Designing a minibinder against a DUF3263 domain-containing protein

The target, a DUF3263 domain-containing protein from Streptomycetaceae: MSAETGREPAEGGPADTAEAADVEYAADAAGTPEGAAGGTLSERDRALLAVERQGWPGPGEKERAVRERLDMSPTRYYQLLNALLDDPRALAHDPVTVNRLRRRREARRARR

The starting binder, 88 residues long: MSKVTWEEIEGLDGEPSDSVRVEYEEDGEELVAYIERFELDGEIRYKLYSNDGEILGSPDPMTKEQIIEYLVEELNLDKEEVEEIVNQ

A model of the two together, with the target as the first chain:
């Protein structure tokens, strides 16, 4: 047997999923350790972004998940989410989601 | 229909506020926004949140007249329905 197994690619672990790729992307690019060095997001704040990152068939399903998963009203969820968009730790944690939401916010403001 | 019912929520400063869900259309898509109603300096004020976390209308709390105008003019909602909701 050759020593090729010394390279041990990410074989069969959960790290091979899209979730692992997202973590790796955050560490390599827009998600540089800046957020980790300045502190981390709370579990609640990470959960807010996870809800946004997930695709929903419609707003009803998202609202139900917000109430059940986060134990909060959708209005409070969006209050917290809006404040989170300006937090650099949120950008470091999930740059794809945060940049998407910031872009939508900027587009709305430009229309006014 | 049943989508115009105010719900008591925890507001920004931890005091009770009210919220109601409204549906609107943008570019052929059906979207949802949430109106928060609360008291500020003895007057009723409103904020409008999109379902993507964006504050619609004004970053500052709006007056009743301002949010009615926004919902009707910008979101193309029916004025009588909007007034029924907001004056509830």
């Amino acid at each position: 047997m050759s020593a090729e197994t010394g390279r041990e690619p990410a074989e069969g672990g959960p790290a091979d999923t899209a979730e692992a790729a997202d973590v790796e992307y955050a560490a390599d690019a827009a998600g540089t350790p800046e957020g980790a060095a300045g502190g981390t997001l709370s579990e609640r704040d990470r959960a807010l972004l996870a809800v946004e990152r997930q695709g929903w068939p419609g707003p009803g399903e998202k609202e139900r998940a917000v109430r059940e998963r986060l134990d909060m009203s959708p209005t409070r969820y969006y209050q917290l989410l809006n404040a989170l968009l300006d937090d650099p730790r949120a950008l470091a944690h999930d740059p794809v989601t945060v940049n998407r939401l910031r872009r939508r916010r900027e587009a709305r403001r430009a229309r006014r | 229909m049943s989508k115009v019912t105010w719900e008591e929520i925890e507001g920004l400063d931890g005091e009770p506020s009210d919220s109601v869900r409204v549906e609107y259309e943008e570019d052929g898509e059906e979207l949802v926004a949430y109106i928060e109603r609360f008291e500020l300096d003895g007057e009723i004020r409103y904020k409008l949140y999109s379902n993507d976390g964006e504050i619609l209308g004004s970053p500052d709390p709006m007056t009743k007249e301002q949010i009615i105008e926004y919902l009707v003019e910008e979101l193309n909602l029916d004025k009588e329905e909007v007034e029924e909701i907001v004056n509830q």

The target site is mostly helical. Its stretch from P74 to N82 offers packing surfaces and hydrogen-bond partners, while E63, R67, R104, R105 and R108 supply charges. The binder meets it with strands and loops.

All structures and binding effects here are computed rather than measured. Each candidate is made from, and compared with, the best design so far, called the parent.

Candidate 1. Problem: Would you keep or drop G11→L, R21→K and E26→R? Solution: Drop them; predicted binding suffers. In the parent's strands, G11 grazes target Q79, while R21 and E26 form salt bridges with target E63 and R108. The candidate cannot be placed reliably. Lysine preserves the positive charge, but arginine at binder position 26 may repel target R108.

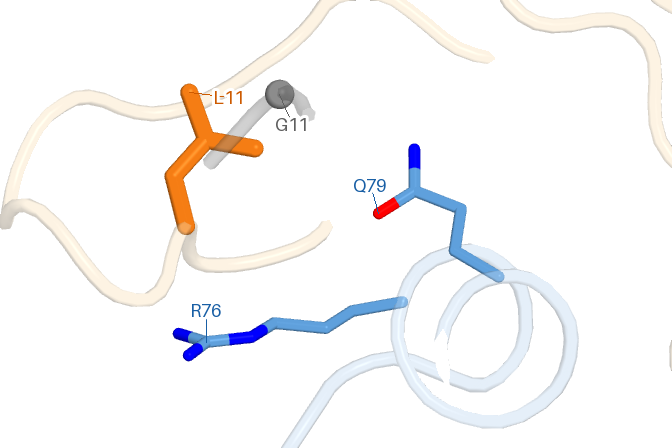
G11→L near target R76 and Q79, overlaid on the parent's pose, with the old side chain gray, the new one orange and target residues blue. Here and below, any dashes link polar atoms that lie close in one sampled model; the description keeps to bonds found in a majority of the models.

Candidate 2. Problem: Do E7→M, N51→I and I55→T improve complementarity with the target? Solution: No, modelled binding worsens. Binder strand residue E7 pairs with target R67. In a binder loop, N51 makes backbone hydrogen bonds with target K62 and Y78, and I55 rests against target N82. The new contacts are uncertain, but uncharged methionine cannot keep the salt bridge, which is one possible cost.

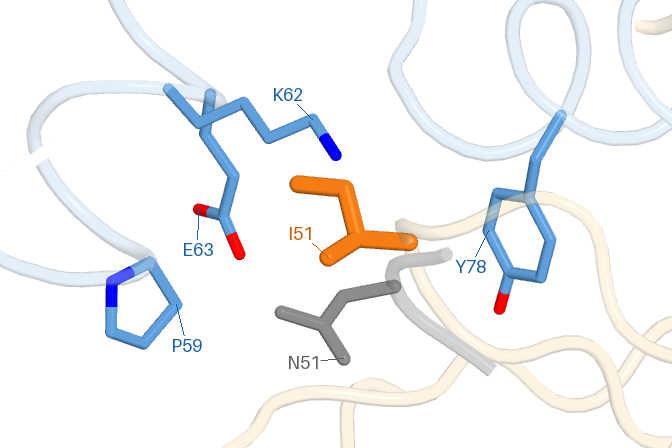
N51→I with target P59, K62, E63 and Y78.

Candidate 3. Problem: Does binding get worse or better with E7→T, V32→P and D52→E? Solution: Worse, the prediction says, and no dependable pose emerges. Threonine removes the charge facing target R67. Proline may distort the binder's third strand, where V32 brushes target P59. Glutamate lengthens the loop side chain that pairs with target R104. Any of these could contribute.

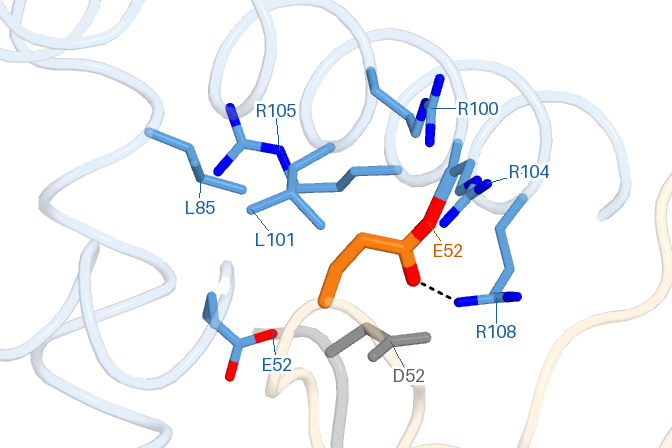
Binder D52→E with target residues including R104, R105 and R108.

Candidate 4. Problem: What is the binding consequence of Y49→N? Solution: Reduced predicted binding. Y49, on the binder's fourth strand, lies against target T75, Y78 and Q79. Asparagine's contacts cannot be assigned with confidence, but this lone mutation suggests that a small amide cannot replace the broad packing surface of tyrosine.

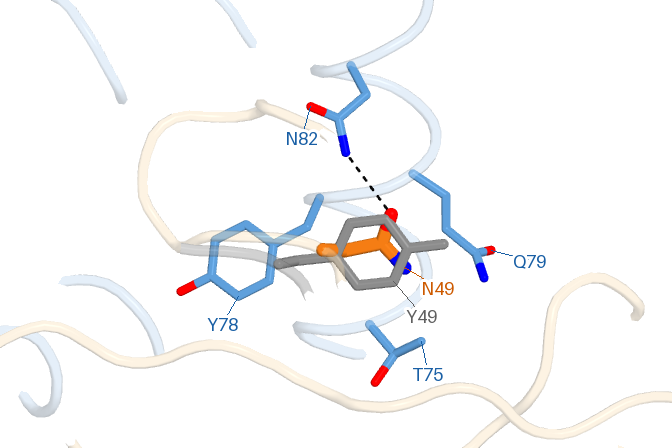
Y49→N with target T75, Y78, Q79 and N82.

Candidate 5. Problem: Would you keep or drop D52→Q, I55→L and E74→Y? Solution: Drop them; binding is expected to suffer. Binder D52 pairs with target R104, binder I55 touches target N82, and E74 in the binder's helix has no lasting target contact. The candidate's placement is uncertain, though losing the charge at position 52 is a plausible cost.

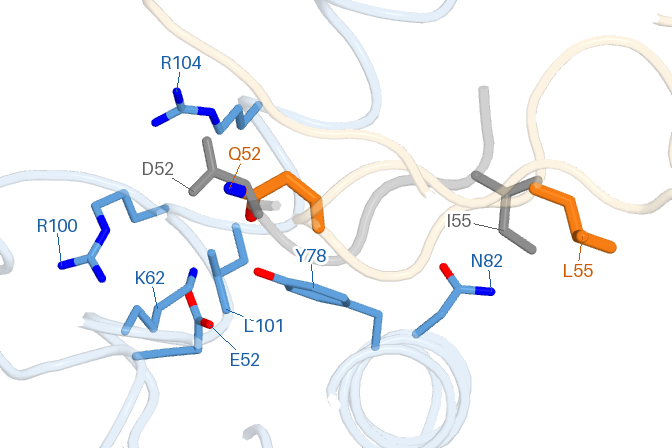
D52→Q and I55→L with target residues including Y78, N82 and R104.

Candidate 6. Problem: Do V32→I, G53→A and I55→Q improve the fit to the target? Solution: Yes, predicted binding improves greatly, and this becomes the parent. Binder I32 now packs against target P59, and binder A53 against target L81, where their predecessors make only glancing contact. Each adds one carbon, which may fill a small hydrophobic gap. Binder Q55 only brushes target N82. Elsewhere, binder D27, E29 and D52 gain contacts with target R111, R104 and R108, while binder E10, E36 and Y49 loosen from target R76, Q79 and T75, respectively. No single mutation can take the credit.

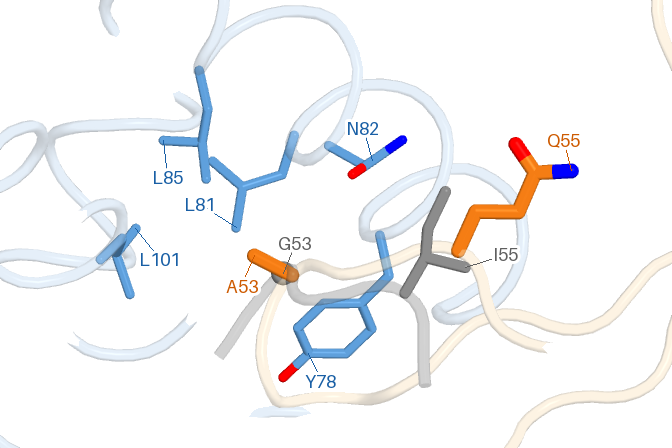
G53→A and I55→Q with target Y78, L81, N82, L85 and L101.

Candidate 7. Problem: Can you tell whether binding gets worse or better with E10→T, Y34→E and A53→L? Solution: Far worse, by prediction, with no trustworthy pose. Binder E10 hardly reaches target R76, but Y34, on the binder's third strand, hydrogen-bonds to target E63 and lies against target P74, T75 and Y78. Glutamate removes that ring and may repel E63. Leucine may also be too large where binder A53 meets target L81.

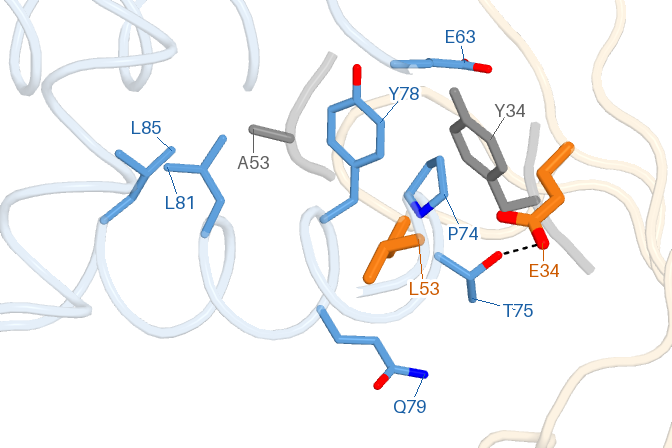
Y34→E and A53→L with target residues including E63, P74, Y78 and L81.

Candidate 8. Problem: How would you summarise the effect of I32→H, N51→W and D52→E? Solution: Greatly reduced binding in the model. The parent's three residues contact target P59, Y78 and the R104 and R108 pair, respectively. The candidate has no reliable placement. All three replacements are larger, so crowding is a possible explanation.

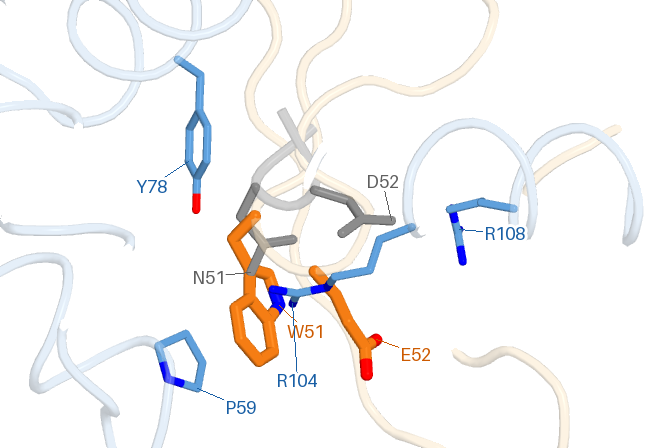
N51→W and D52→E with target P59, Y78, R104 and R108.

Candidate 9. Problem: Would you keep E54→D or drop it? Solution: Drop it; predicted binding suffers badly. Binder loop residue E54 only skims target N82, R105 and R108, and the candidate's pose is unresolved. Aspartate keeps the charge with less reach, which may matter, but such light contacts do not explain so large a loss.

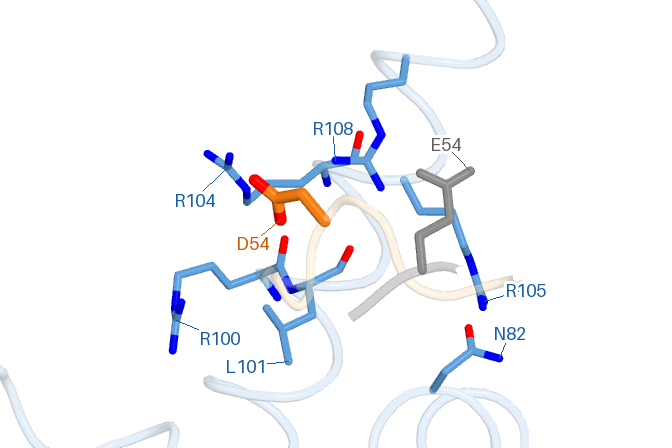
E54→D on the parent's pose, with target residues including N82, R105 and R108.

Candidate 10. Problem: Do R21→Y, E26→D and E36→Q improve complementarity? Solution: No, computed binding worsens sharply. Binder R21 forms a salt bridge with target E63, whereas binder E26 just reaches target R108 and binder E36 grazes target T75 and Q79. The new arrangement is uncertain. Tyrosine cannot supply that salt bridge, making it a reasonable suspect among the three.

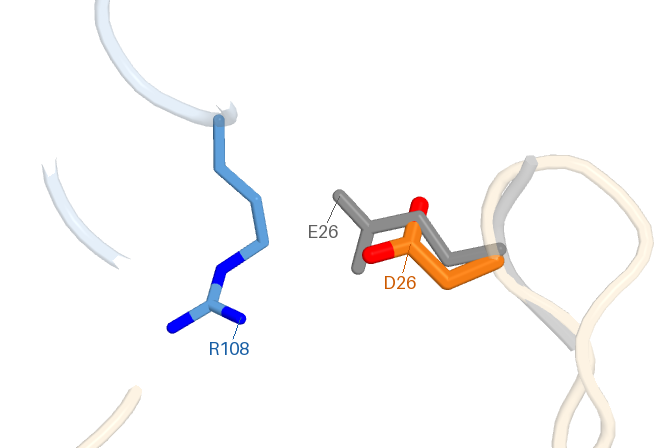
E26→D on the parent's pose, beside target R108.

Candidate 11. Problem: Is binding worse or better with E10→R, R21→E and Y49→F? Solution: Much worse, according to the prediction. Binder E21 puts a negative charge beside target E63, so repulsion probably replaces the salt bridge. Binder F49 packs against target Y78, Q79 and N82 but lacks tyrosine's hydrogen bond to Q79. Binder R10 finds no steady partner, and binder D52 stops packing against target R108. These effects cannot be separated.

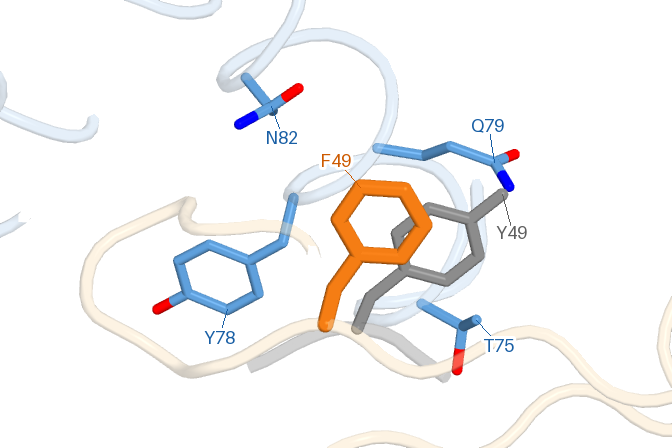
Y49→F with target T75, Y78, Q79 and N82.

Candidate 12. Problem: What does D18→Q do to binding? Solution: It enhances predicted binding, and this becomes the parent. Neither residue at this position on the binder's second strand holds a target contact. Elsewhere, binder Y49 gains packing against target N82, and binder A53 gains a backbone hydrogen bond to it. The effect appears indirect, and the contacts do not show how it arises.

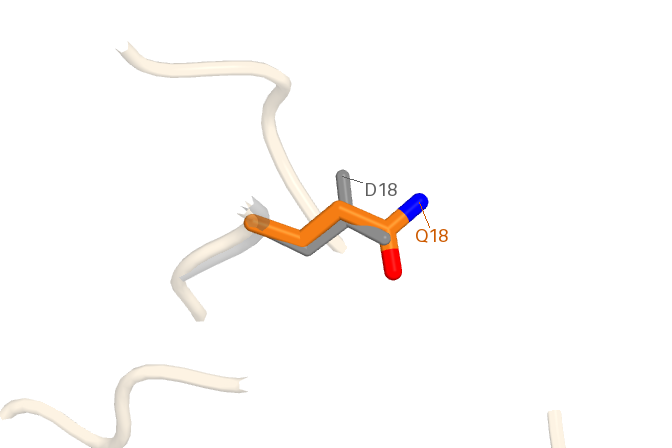
D18→Q with the old binder laid onto the new pose and no target residue close enough to draw.

Candidate 13. Problem: Would you keep or drop E26→I, E29→Q and I32→K? Solution: Drop them; modelled binding suffers heavily, and the pose is in doubt. In the parent, E26 and E29 form salt bridges with target R112 and R104, and I32 sits against target P59. Removing two acids and adding a base probably suits this arginine-rich site poorly.

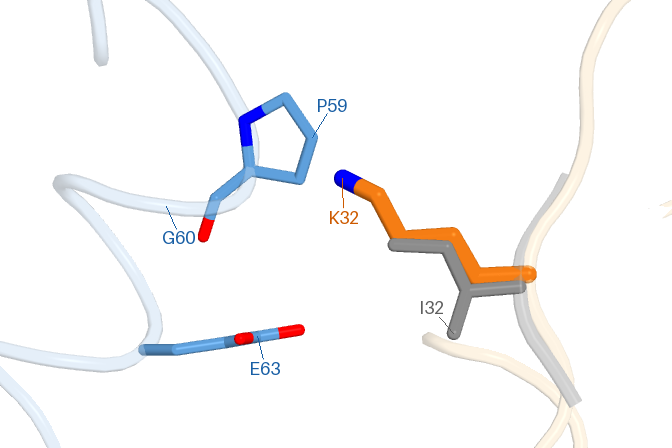
I32→K on the parent's pose, with target P59, G60 and E63.

Candidate 14. Problem: Do S19→T, D52→N and A53→H improve the interface? Solution: No, predicted binding worsens. Binder T19 keeps serine's hydrogen bond and packing with target T75. Neutral binder N52 loses the salt bridges to target R104 and R108. Binder H53 trades target L81 and N82 for target E52, Y78 and L101, hydrogen-bonding to that glutamate. The new contacts apparently fail to make up for those lost.

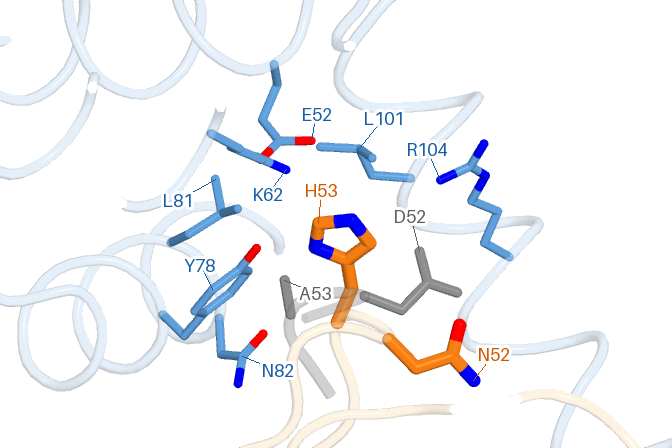
A53→H and D52→N with target residues including E52, Y78, L101 and R104.

Candidate 15. Problem: Does binding get worse or better with L12→F, Y34→R and A53→E? Solution: Far worse, as modelled, with no convincing placement. Binder loop residue L12 nestles against target R76, Q79 and L80, where phenylalanine may fit less well. The other mutations put charges where binder Y34 covers target P74 and Y78 and binder A53 meets target L81, plausibly disrupting nonpolar packing.

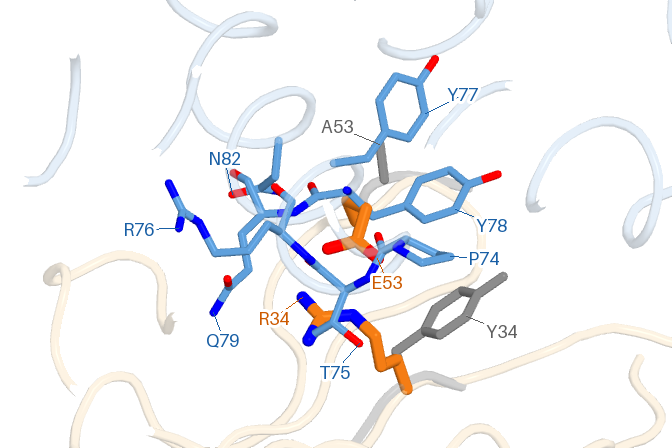
A53→E and Y34→R on the parent's pose, with target residues including P74, Y78 and N82.

Candidate 16. Problem: What is the binding consequence of Y49→H, D52→M and A53→I? Solution: Sharply reduced predicted binding. Binder H49 keeps contact with target Q79 but exchanges target N82 for T75. Binder M52 loses both salt bridges and only grazes target R105. Binder I53 meets target L101 instead of L81 and N82. Lost charge and added bulk may together unsettle this loop.

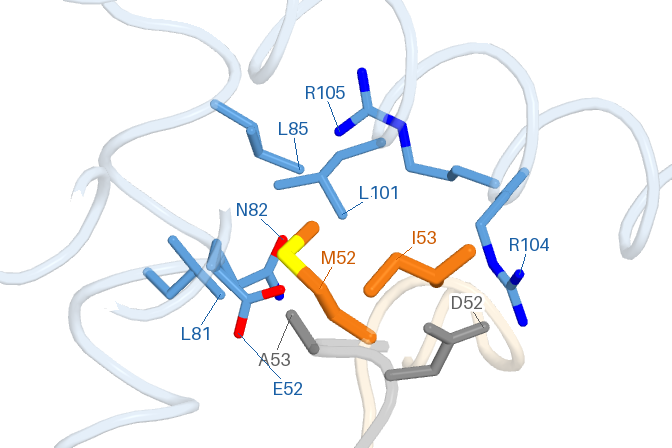
A53→I and D52→M with the old binder laid onto the new pose, near target residues including L81, L101 and R105.

Candidate 17. Problem: Would you keep or drop E15→N, V22→I and L48→I? Solution: Keep them; predicted binding improves, and this becomes the parent. None of these binder strand positions has a steady target contact before or after, so the contacts do not explain the gain. An effect on the binder's own sheet is possible.

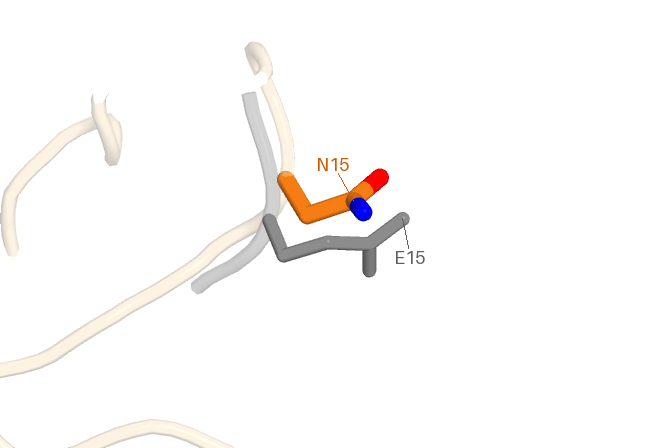
E15→N, with no target residue close enough to draw.

The best design overall is candidate 17: MSKVTWEEIEGLDGNPSQSVRIEYEEDGEELIAYIERFELDGEIRYKIYSNDAEQLGSPDPMTKEQIIEYLVEELNLDKEEVEEIVNQ

It carries E15→N, D18→Q, V22→I, V32→I, L48→I, G53→A and I55→Q. Its interface is modelled with confidence, and its predicted binding is far better than that of the starting design.

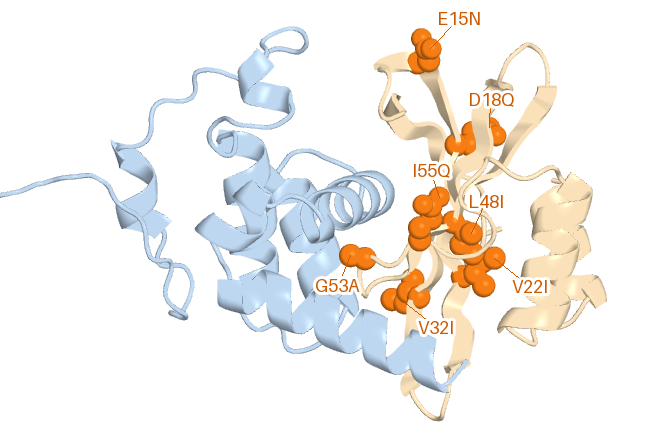
The final complex, with the target pale blue, the binder pale orange and side chains that differ from the start as orange spheres.

The predictions favor a binder with tyrosines at positions 34 and 49, covering the target helix from P74 to N82, supported by binder I9, L12, S19 and N51. They also favor modest nonpolar side chains, with binder I32 against target P59 and binder A53 against target L81, although these two arrive together with Q55 and are never tested alone.

Around that packing, the favored charges complement the target's. Binder R21 faces target E63, binder E7 faces target R67, and binder E26, D27, E29, D52 and E54 meet the target's R104, R108, R111 and R112.

The clearest things to avoid in the binder are Y49→N and E54→D, each of which lowers predicted binding on its own. Less directly, the combined mutations argue against removing or reversing the paired charges, replacing D52, putting a charge at position 32 or 34, or growing position 53 beyond alanine.